Redesigning a minibinder for a CRM domain-containing protein

The target is a CRM domain-containing protein from Nitrosomonadaceae.

Target sequence: MLEITLAHRLSLRSLAHTINPTVIVSKKGLSENIIKELDQRLRNHELIKIRVLIDDRGTREVLFTEICESLMAAPIQHVGKILIIYRPKPEETKNLAKNKFFKKRELRRTKRSFQS

Starting minibinder: SEQEEIDRRIGKEIVGRLMSYGLAGNLDEARKFNEEFEKMDLTATILQFAISFSEAALFYIFDHIKDLELKKEILEIFDDFDNIADRKLAALQ

In silico complex, binder last:
């Protein structure tokens, strides 16, 4: 799996608050078709949410590891039934050492309102 | 649309009520609220909004609650909420 710094991971987690799940993984778990779909989504969007319809958290955690290993993606967070993964596009790899997250704060201006 | 905004507010209120119980440490009330949630007749749109707001609540819990035992219990309650919501949504399809 891809390794990133803690600071980078926390920044990506903040950006992830505003995106909708793009892939749903059923109780049947992973398949070659699901892996292909996730790869295609990562090619288009570096940060994606996966909704996992498996009730058991331990099983979801194993799945999280398997997805990230298979796709060479970074695990960002496992929250509830959501897995968040990140894989930079090749043309952006050189910019990961920079503090790019300062420039991405505009994306967070479109986030949903939250009150609890 | 106006109906979509109404549905969003309903989903937000459902999760906000659960979060209020959790943050106050009223865990028995939170679990009882999940039992009531299971009985509610809700549209697919409301359930999808509630799931989205539950995600936001979980991000808040991970970032802001320092009491590890309280955090663990709140996370379990929200996991149950999400499982209920998924079952209700599946029953509508």
């Amino acid at each position: 799996m891809l390794e990133i710094t803690l600071a980078h991971r926390l920044s990506l987690r903040s950006l992830a608050h505003t995106i909708n799940p793009t892939v749903i993984v059923s109780k049947k778990g992973l398949s070659e078709n699901i892996i292909k779909e996730l790869d295609q989504r990562l090619r288009n969007h570096e940060l994606i949410k996966i909704r996992v319809l498996i009730d058991d958290r331990g099983t979801r955690e194993v799945l999280f590891t398997e997805i990230c290993e298979s796709l060479m993606a970074a695990p960002i967070q496992h929250v509830g039934k959501i897995l968040i993964i990140y894989r930079p596009k090749p043309e952006e790899t050189k910019n990961l050492a920079k503090n790019k997250f300062f420039k991405k704060r505009e994306l967070r201006r479109t986030k949903r309102s939250f009150q609890s | 649309s106006e109906q979509e905004e109404i549905d969003r507010r309903i989903g937000k209120e459902i999760v906000g009520r659960l979060m209020s119980y959790g943050l106050a440490g009223n865990l028995d009330e939170a679990r009882k609220f999940n039992e009531e949630f299971e009985k509610m007749d809700l549209t697919a749109t409301i359930l999808q909004f509630a799931i989205s707001f539950s995600e936001a609540a979980l991000f808040y819990i991970f970032d802001h609650i320092k009491d590890l035992e309280l955090k663990k219990e709140i996370l379990e309650i929200f996991d149950d909420f999400d499982n209920i919501a998924d079952r209700k949504l599946a029953a509508l399809q």

Every structure and binding outcome here is computed, with none measured.

The first trial is A56V/F59M, in the binder's third helix. Ala56 rests against the target's Phe114, and Phe59 lies across its His17, Gln77, Val79 and Ile84. Predicted binding shows a loss relative to the starting design, which remains the working design. The variant cannot be placed reliably on the target. Methionine may cover that patch less well than a flat ring, or valine may crowd its site, but the pair cannot be separated.

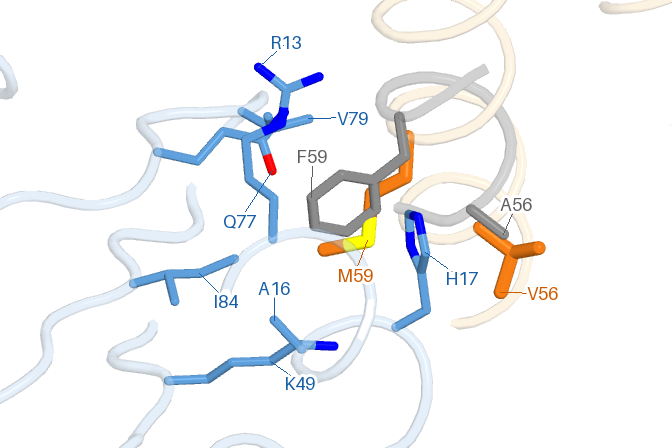
A56V/F59M near target Arg13, His17, Gln77, Val79 and Ile84, with old side chains gray, new ones orange and target residues blue. Throughout, dashed lines are the polar contacts of just the one model drawn; the discussion ignores those that don't recur across predictions.

Next comes K12E/E76D, in the first and fourth helices, where neither original residue keeps a steady hold on the target. The predicted outcome is a gain, and this becomes the working design. The new residues make no steady contact either, so contacts do not explain it. A more negative binder might suit this arginine- and lysine-rich target.

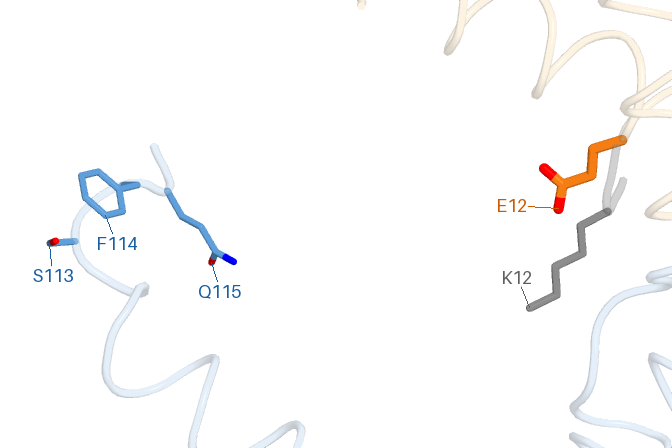
K12E, shown with target Ser113, Phe114 and Gln115.

D63Q alters a third-helix aspartate that forms a salt bridge with the target's Arg13. If it goes ahead, the working design is expected to be the better binder by far. No dependable pose emerges. Glutamine is both neutral and longer, and either difference could matter.

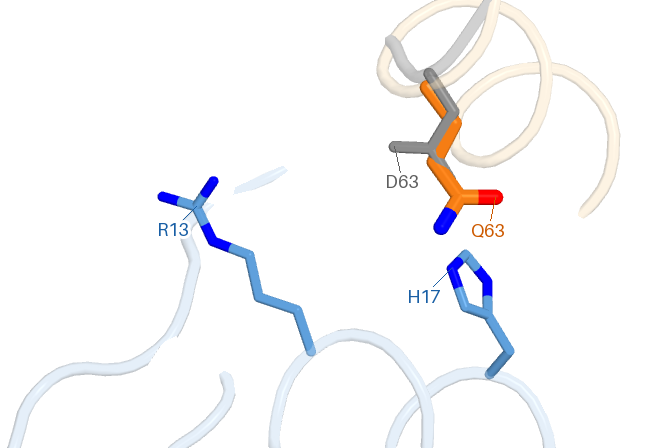
D63Q beside target Arg13 and His17.

E55N/D86E changes two acidic residues. Glu55, in the third helix, pairs with the target's Lys49 and leans on its Ile82, while Asp86, in the fourth, bridges to target Arg51 and Lys81. The modelled variant is seemingly a much weaker binder, and its placement is uncertain. Losing one charge and displacing the other could each contribute.

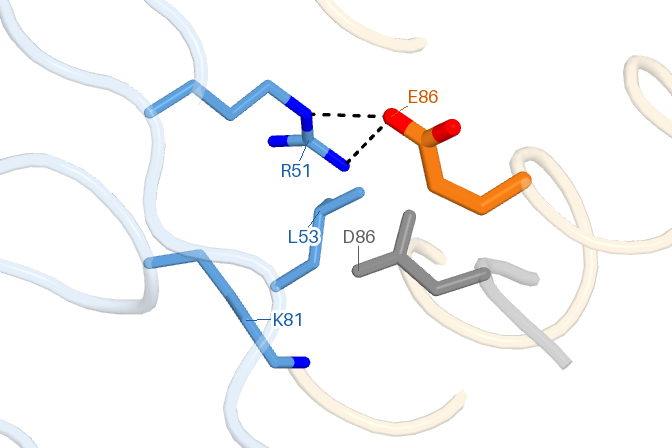
D86E, from E55N/D86E, with target Arg51, Leu53 and Lys81.

D82L/D86R stays within the fourth helix, replacing Asp82, which lies against the target's Lys81, and Asp86, the partner of target Arg51 and Lys81. Predicted binding falls far below the working design's, with no reliable pose. An arginine facing positive residues is a plausible cause, though the leucine removes a nearby negative charge too.

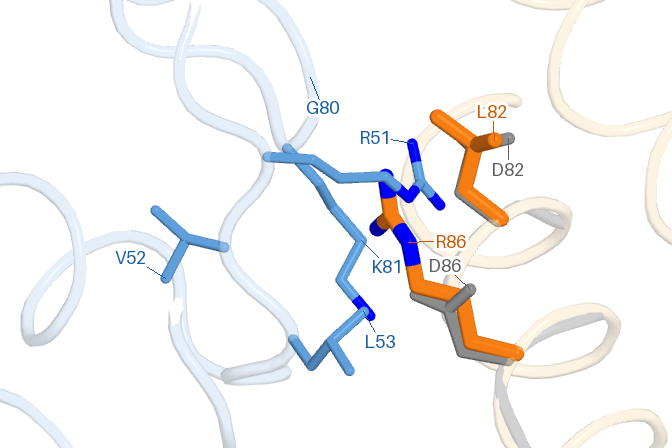
D82L/D86R laid onto the earlier design's pose, near target Arg51, Leu53 and Lys81.

D82F/R87L again replaces the aspartate beside target Lys81, along with the binder's Arg87, which forms a salt bridge with the target's Asp55. The computed outcome is a large loss, and the complex is too uncertain to read. Hydrophobic side chains probably suit this charged surface poorly, but neither change can be blamed alone.

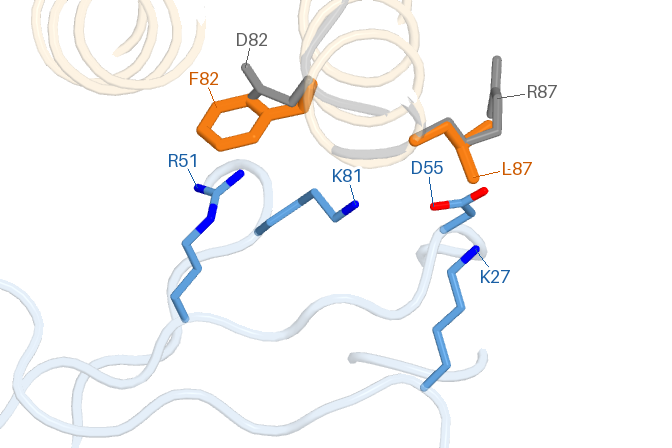
D82F/R87L laid onto the earlier design's pose, near target Arg51, Asp55 and Lys81.

D63T returns to the aspartate paired with target Arg13. The working design is predicted to bind far better, and the variant finds no convincing position. Threonine is short, so excess length cannot be the whole story here. Its branched shape may be a poor substitute for aspartate's flat polar end.

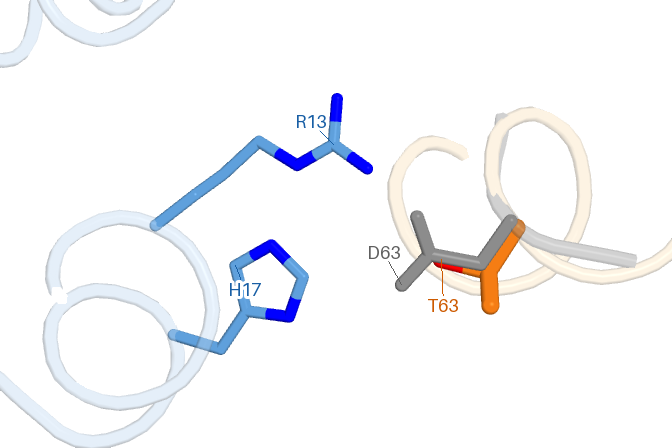
D63T laid onto the earlier design's pose, beside target Arg13 and His17.

L58N changes a third-helix leucine that sits against the target's Val79. In the model, the variant is a stronger binder, and it becomes the working design. Asn58 only grazes target Val79 and Gly80, and the binder's Asp86 no longer nestles against target Lys81, although their salt bridge survives. These contacts do not explain the gain; perhaps a smaller, polar residue lets the helix settle more comfortably.

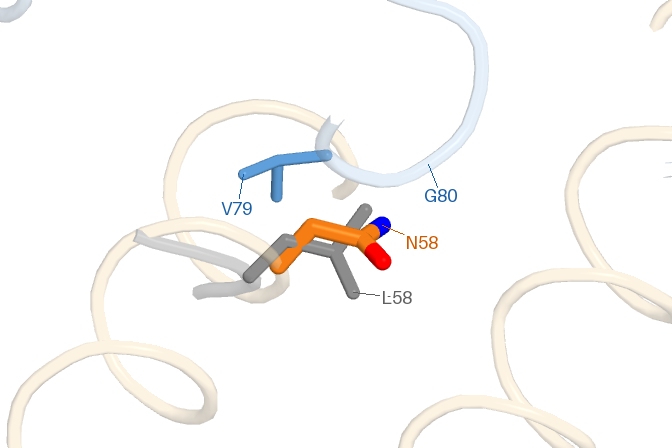
L58N next to target Val79 and Gly80.

N58Q/L68P lengthens that asparagine, with its light touch on target Val79 and Gly80, and replaces Leu68, a fourth-helix residue with no steady target contact. The prediction is a loss against the working design. Gln58 brushes the same residues and Pro68 stays clear of the interface. The extra length may fit poorly, or proline may disturb the helix.

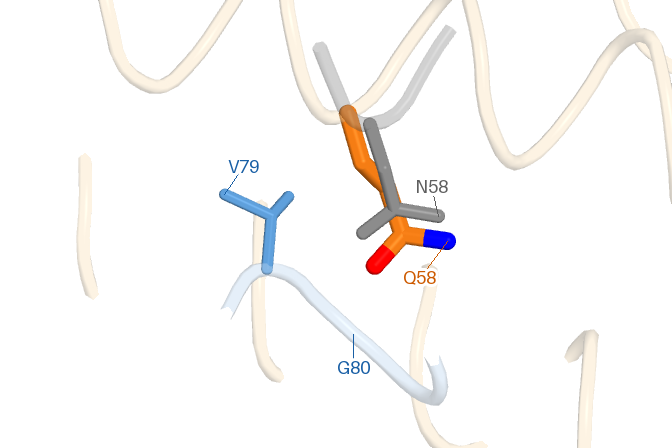
N58Q, from N58Q/L68P, next to target Val79 and Gly80.

T43S trims a binder loop residue that has no lasting contact with the target. The predicted outcome is a wash, so Thr43 stays. Serine makes no steady contact either, and the missing methyl group apparently matters little.

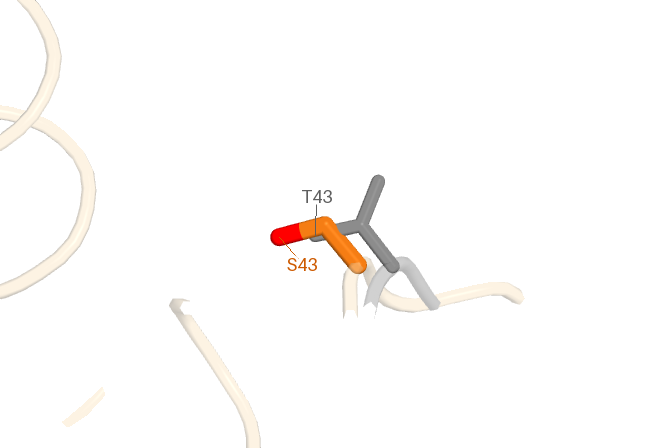
T43S, with no target residue close enough to draw.

E55L replaces the glutamate that pairs with target Lys49 and rests on target Ile82. With this change, the working design is expected to be much the better binder. Leu55 touches the target's Val79 and Ile82, but the salt bridge is gone. Extra hydrophobic contact apparently cannot make up for an acid beside the target's positive residues.

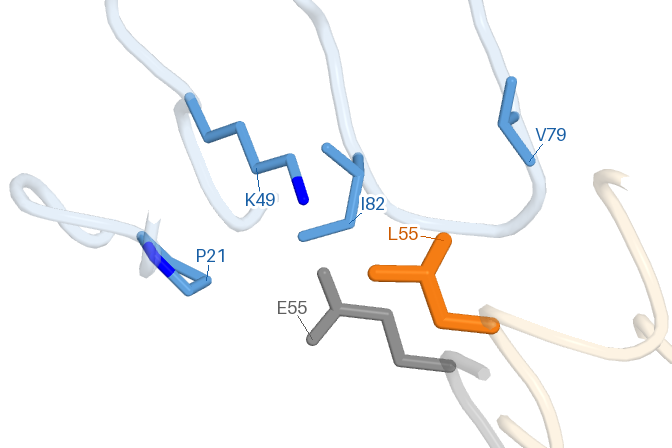
E55L among target Pro21, Lys49, Val79 and Ile82.

I51H alters a third-helix isoleucine that just reaches the target's Arg51. The modelled variant is seemingly far weaker, and the change is dropped. Yet His51 lies against that arginine and hydrogen-bonds to it, while the binder's Asn58 closes in on target Val79. The contacts do not account for the loss, a reminder that an added hydrogen bond need not improve a design.

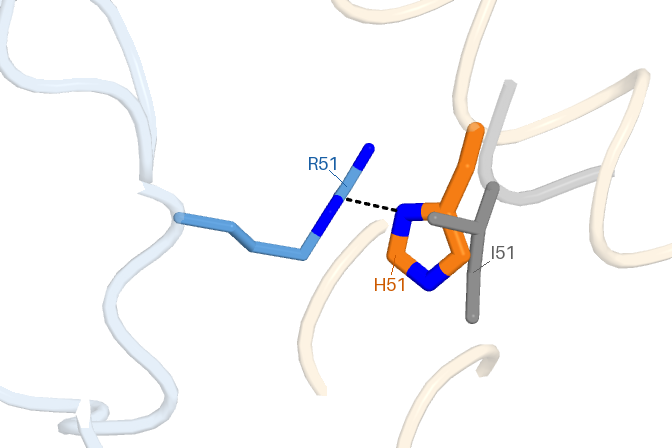
I51H beside target Arg51.

D63N revisits Asp63, which in the current working design bridges to target Arg13 and hydrogen-bonds to target His17. Predicted binding is about level, and the aspartate is kept. Asn63 loses both interactions and merely skims target Gln77. Since asparagine resembles aspartate more closely than glutamine or threonine does, shape may matter more than charge here, although those two were tried before L58N.

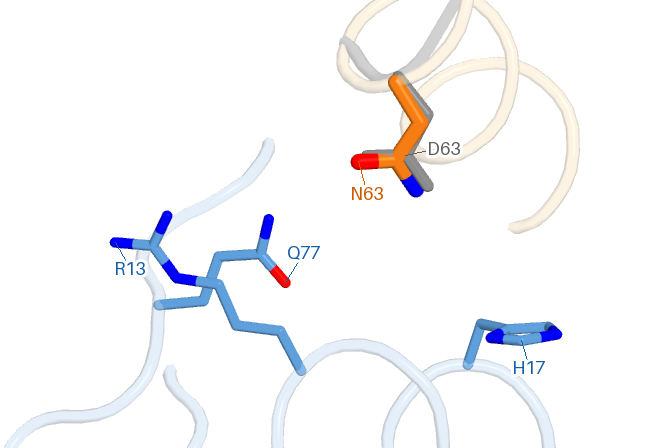
D63N with target Arg13, His17 and Gln77.

E55D shortens the glutamate that contacts target Lys49 and Ile82. The computed outcome is a gain, making this the working design. The binder's Asp55 still rests on target Ile82, but its salt bridge is now with target Arg51, and the binder's Ile51 settles against that same arginine. Together with the leucine result, this suggests the position wants an acid, with the shorter one better placed.

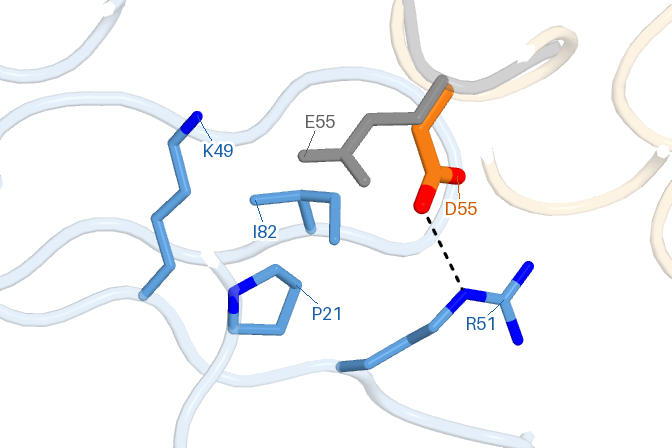
E55D among target Pro21, Lys49, Arg51 and Ile82.

D86Q swaps the aspartate bridging target Arg51 and Lys81 for a neutral amide. The working design is predicted to remain far ahead. Gln86 makes only glancing contact with target Arg51 and Leu53, and the interface rearranges. The binder's Asp79 takes up target Lys81 and its Asp82 takes up target Arg51, while its Ile51 leaves that arginine and its Leu75 and Asp76 release target Arg57. Asp86 thus seems to hold the fourth helix in position in a way neighbouring acids cannot.

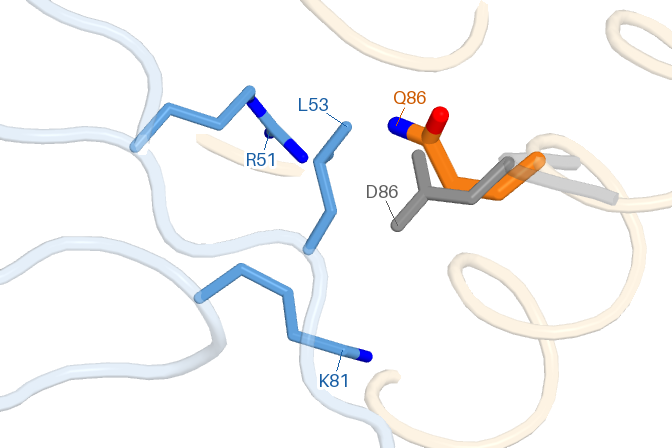
D86Q with target Arg51, Leu53 and Lys81.

I65V shortens a binder loop residue that lacks steady target contact. As modelled, the variant binds about as well as the working design, which keeps Ile65. Valine also stays off the interface, so this conservative swap probably disturbs little.

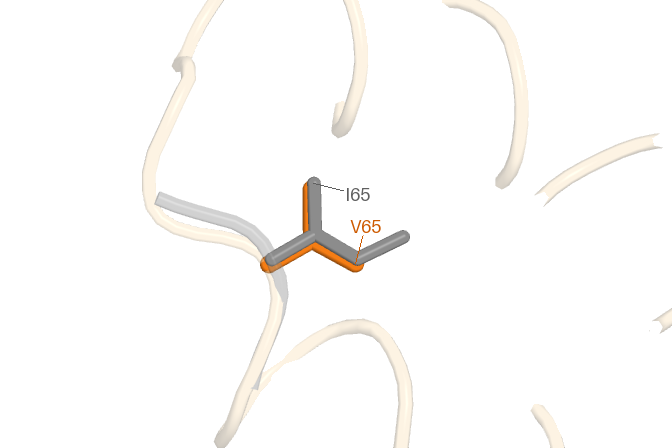
I65V, with no target residue near enough to show.

F59L replaces the ring that now covers target Gln77, Val79, Ile82 and Ile84. Predicted binding shows a large loss relative to the working design. Leu59 keeps target Val79 and reaches target His17, but loses the rest of the patch. Hydrophobicity alone seems insufficient, and the ring's breadth is the likely requirement. That fits the earlier trial containing methionine.

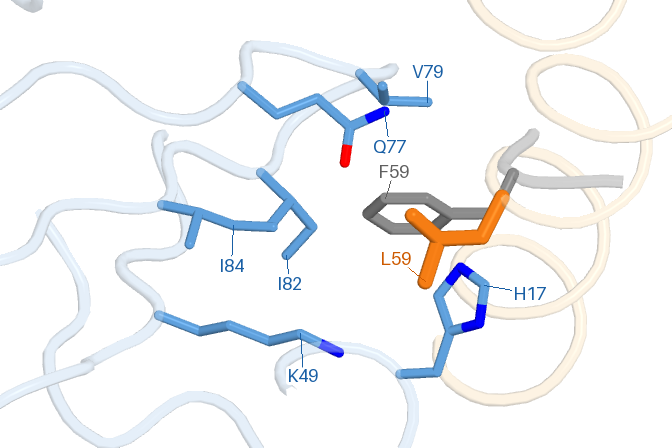
F59L among target His17, Gln77, Val79, Ile82 and Ile84.

D86E, this time alone, lengthens the acid paired with target Arg51 and Lys81. The computed outcome is a loss, though milder than with glutamine. Glu86 keeps the bridge to target Lys81 but gives up Arg51, touching the target's Leu53 and approaching its negatively charged Asp55. The binder's Ile51 also loses target Arg51, and its Asn83 loses a hydrogen bond to the backbone of target Asp55. The charge seems to help, but the added length apparently misplaces it.

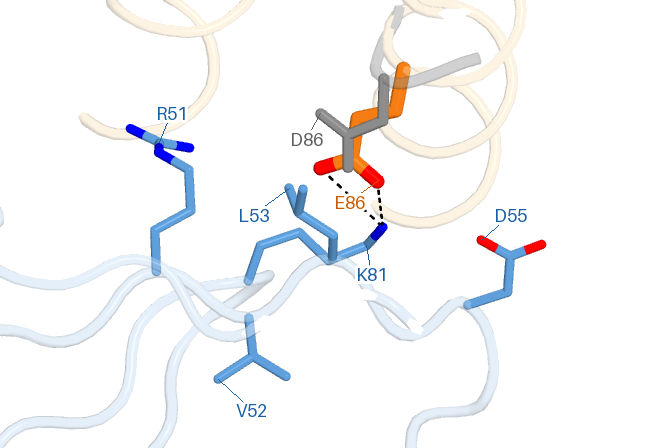
D86E with target Arg51, Leu53, Asp55 and Lys81.

N58F puts an aromatic ring in place of the asparagine, which now sits against target Gly80. The working design is expected to be the far stronger binder, and the variant has no trustworthy pose. Glycine has no side chain, so the binder probably comes close to the target's backbone here, leaving little room for a ring. That would also fit asparagine's advantage over leucine.

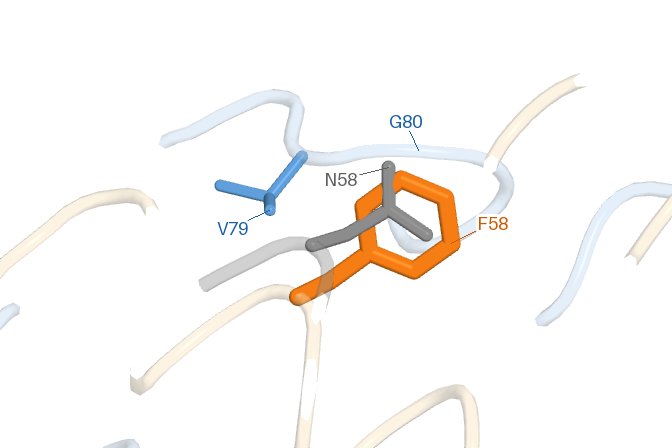
N58F next to target Val79 and Gly80.

The best design overall carries K12E/E55D/L58N/E76D. It is predicted to bind far better than the starting design, and its interface is modelled with confidence.

Final sequence: SEQEEIDRRIGEEIVGRLMSYGLAGNLDEARKFNEEFEKMDLTATILQFAISFSDAANFYIFDHIKDLELKKEILDIFDDFDNIADRKLAALQ

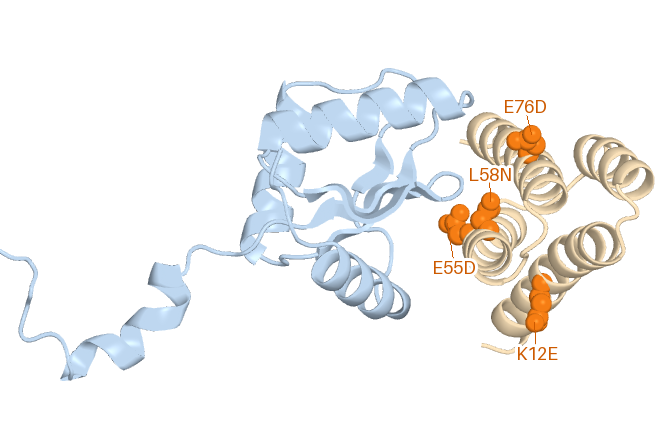
The final complex, with the target pale blue, the binder pale orange and side chains that differ from the start as orange spheres.

Against this target, the predictions favor a broad hydrophobic contact flanked by short acids. On the binder's third helix, Phe59 covers target Gln77, Val79, Ile82 and Ile84, with Phe62 also meeting Val79. Binder positions 55 and 86 do best as aspartates converging on target Arg51, with Asp86 also holding target Lys81. Position 51 prefers isoleucine to histidine, position 58 favors a compact asparagine against target Gly80, and position 63, near target Arg13, accepts aspartate or asparagine.

The fourth helix supplies the remaining contacts, though none was tested in isolation. The binder's Asp76 and Asp79 pair with target Arg57, which also hydrogen-bonds to the backbone of binder Leu75, and Asp79 reaches target Arg60 too. The binder's Asp82 and Asn83 meet target Lys81, with Asn83 also bonding to the backbone of target Asp55.

The predictions argue against neutralizing or lengthening the binder's acids at 55 and 86, shrinking the ring at 59, adding bulk at 58, or putting glutamine or threonine at 63. Paired changes that made the charged face of the fourth helix more hydrophobic also fare poorly, while conservative swaps in loops away from the interface make little predicted difference.